Q: The target is a TrmB family transcriptional regulator from Gammaproteobacteria, and the binder is an 80-residue minibinder.
Target sequence: MSSPLNNLNSLNLGDLEVAILDQLWREKSATVKTVYSCMRADYGHSTANTIQSAMERLFRKGLLARTKQGHAYSYTPKVSREALVASFMTGMIQRFGSDPATSLSAFVDSNGLDEEALLTINQLIEERRSQGESK
Starting binder, the first current lead: DDDDDDDKKLLKLYKAFQKLFYKFMDNYLARIAAYAADGADGDDPHGEDGVERLLAELPDLFYFNNKFNRLFFFFYRNRR

The predicted pose of the binder on its target:
């Protein structure tokens, strides 16, 4: 199954969705009721139905998985904080790069971290500067 | 145990993203400057859609960077 981080639509997150993801990374897995109970003063005016709708949106975006646990779903993050943050590099290259960044997306996924990704990104940018500048 | 390592990874990703943003911004500005230099020498009153397109893309690049910064600083500040 392909990574949800290759889908740029997954990067269009509202503040509540980000907060729910942050809570779920701390809890590892949780039901809607648990997330609602854990989220405090900043989102205490949100109803359980509002939390449920946001968690369903995250599930449909491919950022959460869920399993039935009795009468309710238990949700689990499908991606790490680092993977979500790193996906913005892929999105930037895909949206704003003059050269398709499919190799860079694969590079980021395969290397996990940043020293080699950074060197590759810098090389791509330097190559574009050399080609894009008039002489 | 894991939180300190996660903070270091997150910070490295932030720095890498900002270097990428800087490189793309520099590339756009260099292309705009090169085009303006050519236009200053030539008499091309209406063939400059390239510059207009580049200028239109720059705000989108800043917007994308701003979304990243909001996400990153939310995670960084709210980890505890």
């Amino acid at each position: 199954m392909s990574s949800p981080l290759n889908n740029l639509n997954s990067l269009n997150l509202g503040d509540l969705e980000v907060a729910i993801l942050d809570q779920l990374w701390r809890e590892k897995s949780a039901t809607v009721k648990t997330v609602y109970s854990c989220m405090r003063a900043d989102y205490g005016h949100s109803t359980a139905n509002t939390i449920q709708s946001a968690m369903e949106r995250l599930f449909r975006k491919g950022l959460l998985a869920r399993t039935k646990q009795g009468h309710a779903y238990s949700y689990t993050p499908k991606v790490s904080r680092e993977a979500l943050v790193a996906s913005f590099m892929t999105g930037m290259i895909q949206r704003f790069g003059s050269d398709p960044a499919t190799s860079l997306s694969a590079f980021v996924d395969s290397n996990g971290l940043d020293e080699e990704a950074l060197l590759t990104i810098n090389q791509l940018i330097e190559e574009r500067r050399s080609q894009g500048e008039s002489k | 145990d894991d939180d300190d390592d996660d903070d270091k990874k997150l910070l490295k990703l932030y720095k890498a993203f900002q270097k990428l943003f800087y490189k793309f911004m520099d590339n756009y500005l260099a292309r705009i400057a090169a085009y303006a230099a050519d236009g200053a020498d030539g008499d091309d009153p209406h063939g400059e859609d390239g510059v207009e397109r580049l200028l239109a893309e720059l705000p989108d690049l800043f917007y994308f960077n701003n979304k990243f910064n909001r996400l990153f600083f939310f995670f960084y500040r709210n980890r505890r």
Every verdict on binding here is read from computed structures; nothing has been measured. The first mutant is L61->K. What does L61 do, and what happens when it becomes lysine?

A: L61 is on the binder's second helix, where it sits against the target's M92 and F96, both hydrophobic. The swap is predicted to be strongly damaging, so the current lead stays as it is. The model no longer settles on a clear way of docking, so there are no new contacts to read. A likely reason is that lysine brings a positive charge to a spot lined with greasy side chains.

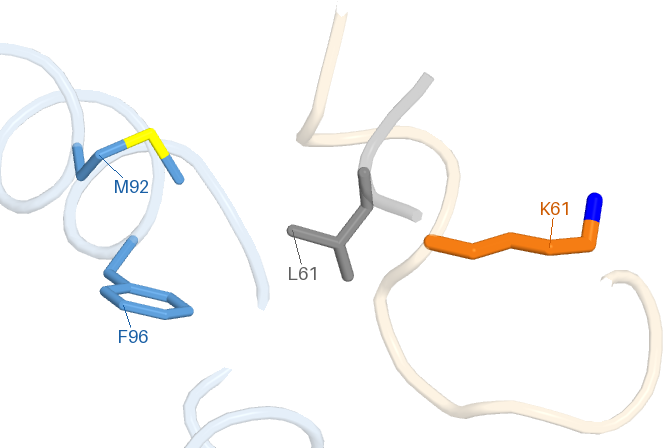
Close-up of L61->K, with the old side chain in gray, the new one in orange and the target's M92 and F96 in blue. Here and below, any dashes link polar atoms that lie close in one sampled model; the text goes by what most predictions agree on, which may be fewer bonds.

Q: What about the opposite charge at the same place, L61->E?

A: The leucine being replaced is the same one, resting on the target's M92 and F96. For glutamate too, the prediction is strongly damaging, and the lead is unchanged. Again no reliable docked arrangement emerges. Since both signs of charge fail here, the trouble is probably charge itself in a hydrophobic contact, rather than which charge it is.

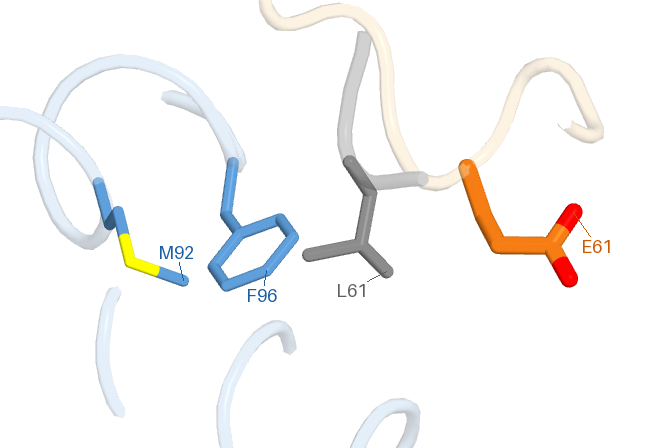
Close-up of L61->E beside the target's M92 and F96.

Q: Now the first helix: F17->Y keeps the ring and adds a hydroxyl. What does F17 touch?

A: The binder's F17 lies against the target's F88, M89 and M92. This mutant is predicted to be damaging, though less severely than the two at L61, and it is not carried forward. Its docking can't be placed with confidence. The ring is retained, so the added polar hydroxyl, facing a phenylalanine and two methionines, is the likeliest culprit.

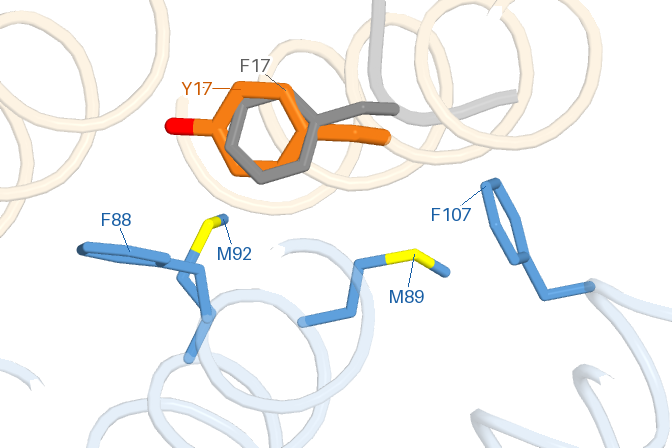
Close-up of F17->Y with the target's F88, M89, M92 and F107.

Q: A34->I enlarges a small residue near the end of the first helix. Does A34 have a partner on the target?

A: None that is steady. The swap is predicted to be tolerated, ranking level with the current lead, which is kept. I34 finds no steady target contact either. Elsewhere in the model, the binder's K12 now pairs in a salt bridge with the target's E116, and its K23 leans on the target's F107, but neither changes the ranking. The simplest inference is that this position lies outside the interface, so extra bulk has little to act on.

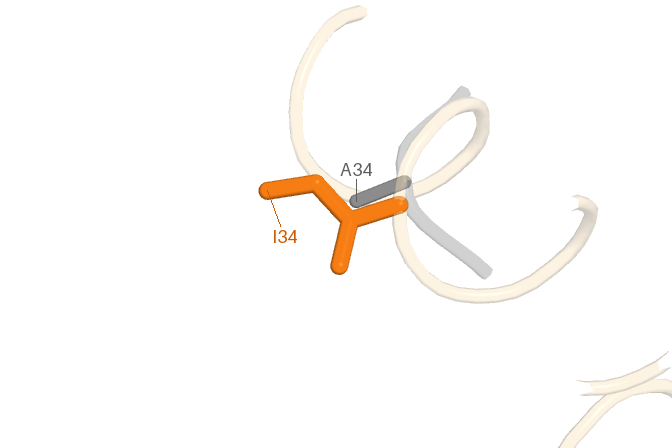
Close-up of A34->I, with the old binder laid onto the new pose and no target residue near enough to draw.

Q: Next is E57->P, early in the second helix. What is E57 doing in the current lead?

A: Very little directly: it only grazes the target's F96. Even so, the mutant is predicted to be strongly damaging, and E57 stays. The model gives no dependable pose. So slight a contact can't account for so large a drop. Proline is known to disrupt helices, so the harm probably comes through the binder's own fold.

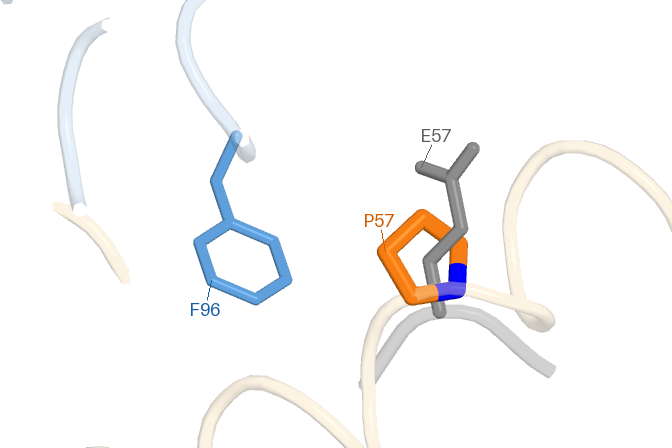
Close-up of E57->P, laid onto the earlier design's pose, with the target's F96.

Q: Further along that helix, R70->M swaps a charged side chain for a greasy one of fair length. What is lost?

A: A salt bridge between the binder's R70 and the target's D15. The swap is predicted to be damaging, and the lead keeps its arginine. No trustworthy interface is modelled for the mutant. Methionine has some reach but no charge, which would leave D15 without its partner.

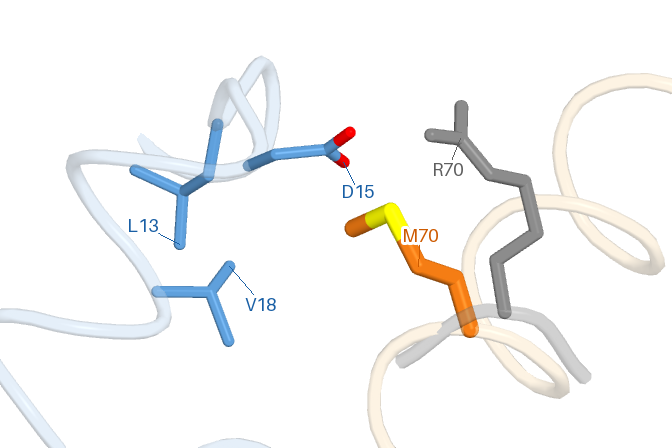
Close-up of R70->M with the target's L13, D15 and V18.

Q: F24->A trims a large ring on the first helix down to a methyl group. What was the ring covering?

A: The target's M92, I93, F96 and G97. Cutting it away is predicted to be strongly damaging, and F24 is retained. The docking becomes uncertain. Alanine is far too small to cover the same surface, so a gap in the hydrophobic contact is the natural inference.

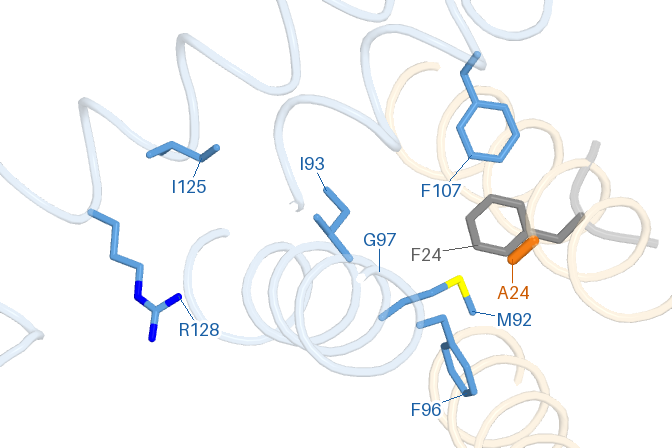
Close-up of F24->A with the target's M92, I93, F96, G97, F107, I125 and R128.

Q: F64->I replaces an aromatic ring with a branched, still hydrophobic side chain. Where does F64 sit?

A: It is in the middle of the second helix, against the target's F88, G91, M92 and F96. The mutant is predicted to be damaging, so the lead stands. It has no confidently placed interface. Greasiness is preserved, so what seems to be missing is the breadth of the aromatic ring.

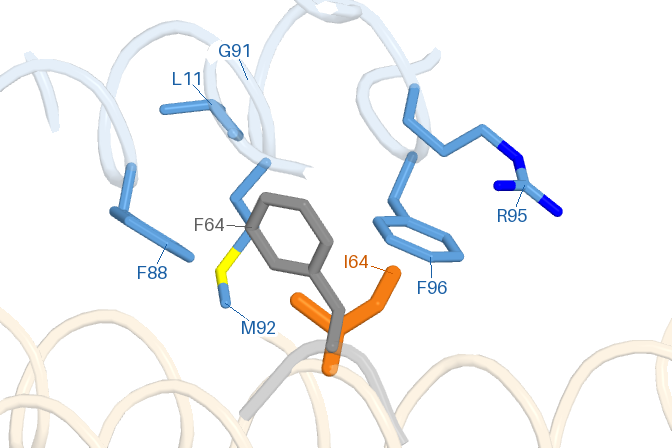
Close-up of F64->I, laid onto the earlier design's pose, with the target's L11, F88, G91, M92, R95 and F96.

Q: Would a longer, more flexible side chain do the job? The mutant is F64->M.

A: It has to replace the same contacts, with the target's F88, G91, M92 and F96. The prediction is strongly damaging, a bigger fall than isoleucine's, and F64 remains. Once more the pose is unsettled. Methionine is hydrophobic and reasonably large but has no ring, which again suggests that the aromatic shape matters here.

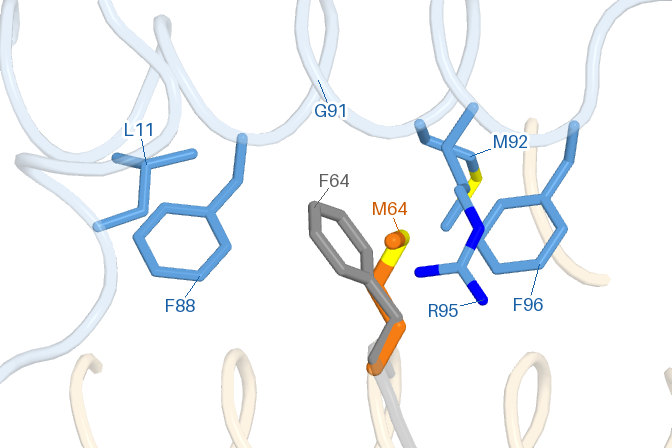
Close-up of F64->M, laid onto the earlier design's pose, with the target's L11, F88, G91, M92, R95 and F96.

Q: Back to the salt bridge: R70->K keeps the positive charge but changes the group that carries it. How does that compare with the current lead?

A: R70 pairs with the target's D15, and K70 is predicted to be tolerated, with no real difference in rank. The lead keeps arginine. Lysine makes the same salt bridge to D15, while the binder's K23 also comes to rest on the target's F107. Set beside methionine at this position, the result suggests that positive charge is what counts.

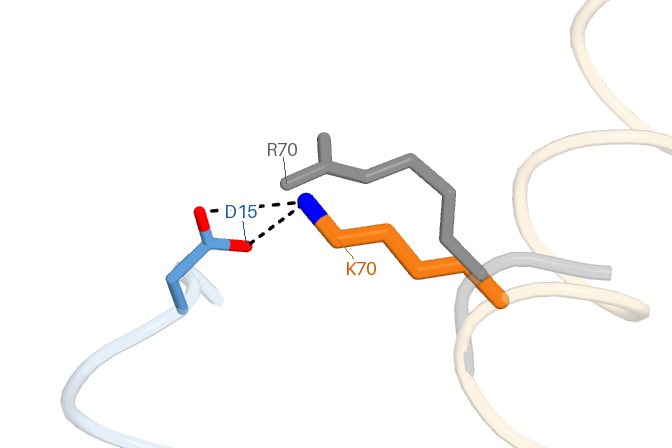
Close-up of R70->K with the target's D15.

Q: Now a double mutant, F64->L + F74->I. What do the two rings hold?

A: F64 covers the target's F88, G91, M92 and F96, while F74, later in the same helix, rests on the target's V18, A19 and D22. Together the swaps are predicted to be strongly damaging, and neither is kept. No firm docking survives. Two aromatic rings are lost at once, so the fall can't be assigned to either one, though F64 has already proved sensitive on its own.

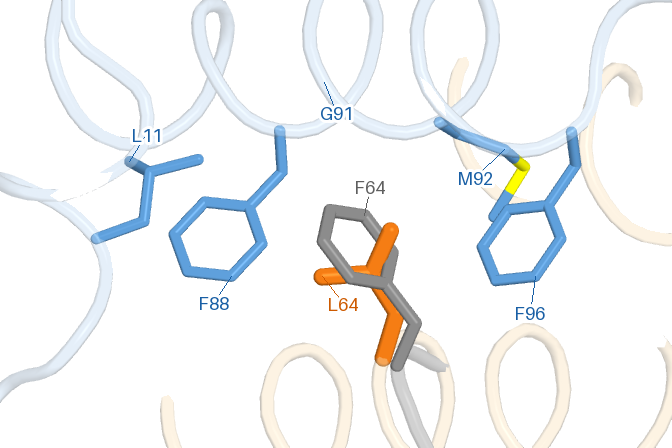
Close-up of F64->L from the double mutant, laid onto the earlier design's pose, with the target's L11, F88, G91, M92 and F96.

Q: And a polar side chain at that position, F64->Q?

A: The ring against the target's F88, G91, M92 and F96 gives way to an amide. This is predicted to be strongly damaging, and the lead does not change. The model offers no clear pose. Glutamine lacks the ring and also brings polarity into a mostly hydrophobic site, so it probably fails on both counts.

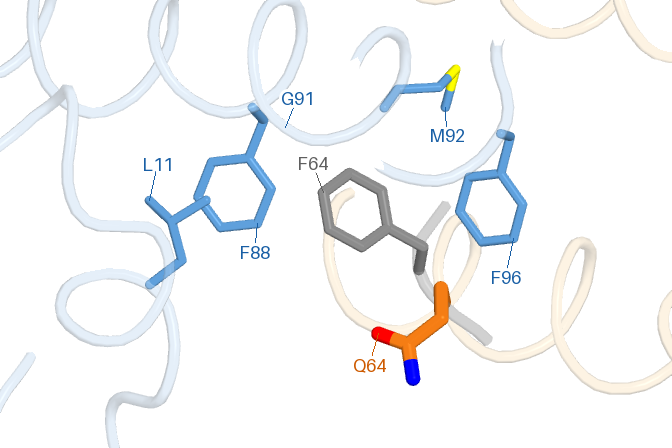
Close-up of F64->Q, laid onto the earlier design's pose, with the target's L11, F88, G91, M92 and F96.

Q: A34->Y puts a big aromatic where A34 had no steady target contact. Does the ring find one?

A: In rank, the mutant is about even with the lead: the swap is predicted to be tolerated, and A34 stays. Y34 gains no steady contact. The binder does shift in the model, and its F24 now also touches the target's T102. As with isoleucine, the position seems indifferent to size because it sits away from the target.

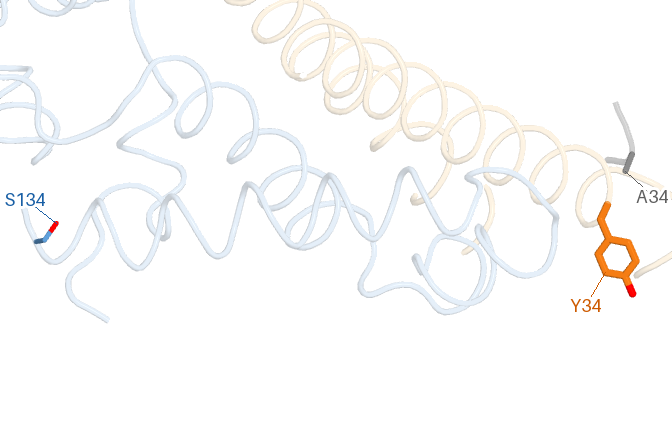
Close-up of A34->Y with the target's S134.

Q: Another pair, on the first helix: A16->H + F17->D. What were those residues doing?

A: A16 just brushes the target's M89, and F17 lies against the target's F88, M89 and M92. The pair is predicted to be strongly damaging and is dropped, with no believable docked pose. A negative charge at 17 suits that greasy patch poorly, in line with the tyrosine result, but histidine's share can't be separated out.

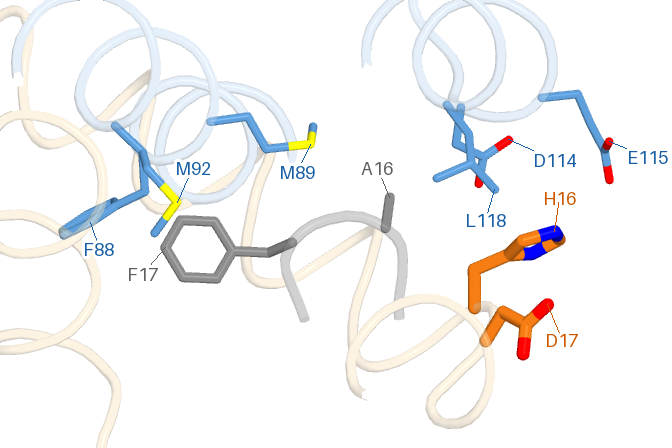
Close-up of A16->H + F17->D, laid onto the earlier design's pose, with the target's F88, M89, M92, D114, E115 and L118.

Q: Next, K23->F + D60->E. What does the current lead have at those positions?

A: K23, on the first helix, has no steady target contact. D60, on the second, forms a salt bridge with the target's R95 and rests on its F96. The pair is predicted to be advantageous, and both swaps are carried forward into a new current lead. F23 now sits on the target's A106 and F107. E60 keeps F96 but not the salt bridge, which passes to the binder's E57. The binder's A16 and K19 also gain contacts, with the target's M89 and F107. A greasy ring meeting a greasy patch is a plausible source of the gain, but the swaps came together, so neither can claim it.

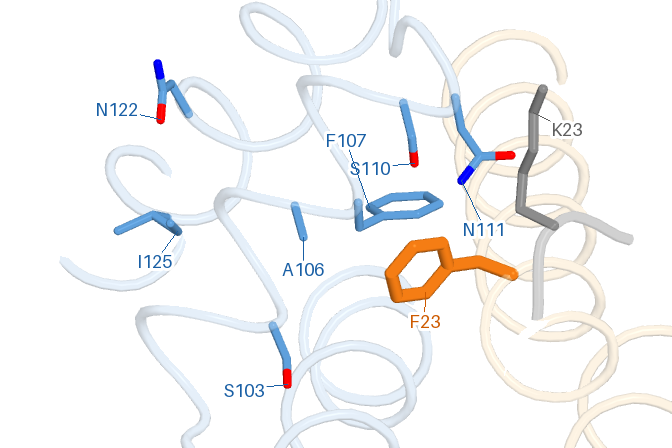
Close-up of K23->F with the target's S103, A106, F107, S110, N111, N122 and I125.

Q: With that lead, F23->M tests whether position 23 needs a ring. What changes?

A: F23 touches the target's A106 and F107. Methionine is predicted to be damaging, so the lead keeps phenylalanine. M23 still reaches both residues, so the contact list at this position doesn't explain the drop. Elsewhere, the binder's E57 loses its salt bridge with the target's R95, and its K67 touches the target's N12. The ring may simply fill the site better, but that is tentative.

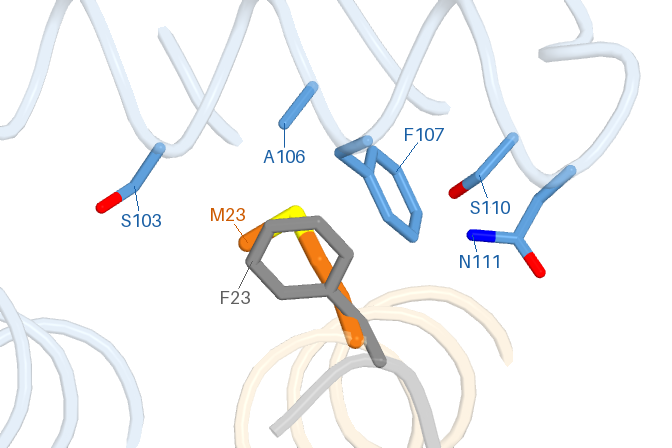
Close-up of F23->M with the target's S103, A106, F107, S110 and N111.

Q: Then F75->I, near the end of the second helix. What does F75 cover in the current lead?

A: A broad area: the target's V18, D22, W25, R81, L84 and V85. The swap is predicted to be advantageous, and I75 joins the lead. Yet it makes fewer contacts, keeping only W25 and R81, and the binder's L71 lets go of the target's L84. The contacts don't explain the gain. Relief of crowding around a smaller side chain is possible, but unproven.

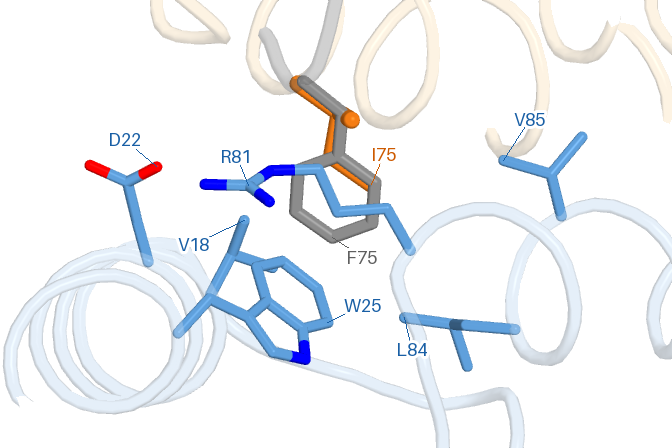
Close-up of F75->I with the target's V18, D22, W25, R81, L84 and V85.

Q: Which design finishes as the best?

A: The one carrying K23->F, D60->E and F75->I. It is predicted to be a large improvement on the starting binder, with a confidently modelled interface.
Final binder: DDDDDDDKKLLKLYKAFQKLFYFFMDNYLARIAAYAADGADGDDPHGEDGVERLLAELPELFYFNNKFNRLFFFIYRNRR

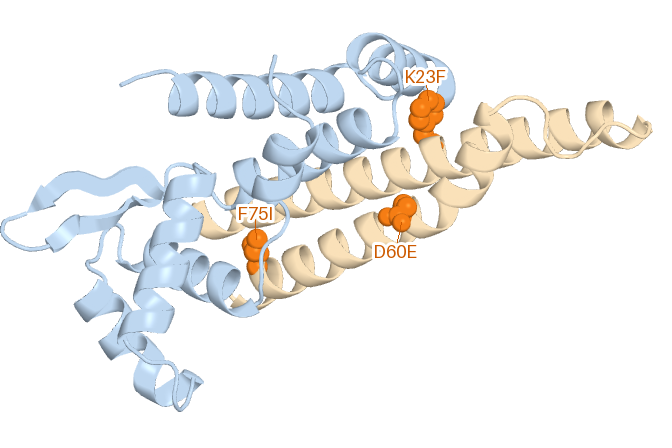
The whole final complex, with the target in pale blue, the binder in pale orange and the side chains that differ from the start as orange spheres.

Q: What, then, does this target want from a binder?

A: The predictions favor two helices presenting a greasy, largely aromatic face to the target's F88, M89, M92 and F96. On the binder, F17, F24, L61 and F64 carry much of it. Position 64 wants an aromatic ring: isoleucine, methionine and glutamine all do worse, as does leucine alongside a second swap. Position 24 needs bulk, 61 should stay uncharged, and 17 should avoid even a tyrosine's hydroxyl.

Position 23 favors phenylalanine over methionine beside the target's A106 and F107, though its gain over lysine arrived together with D60->E. Aromatic is not a rule everywhere, since isoleucine is preferred to phenylalanine at 75. Position 70 wants a positive charge for the target's D15, and either arginine or lysine serves. Acidic residues near the target's R95 look sensible, with E57 making that salt bridge in the final model, but their separate value is untested. Proline at 57 is best avoided, while position 34 leaves room for change.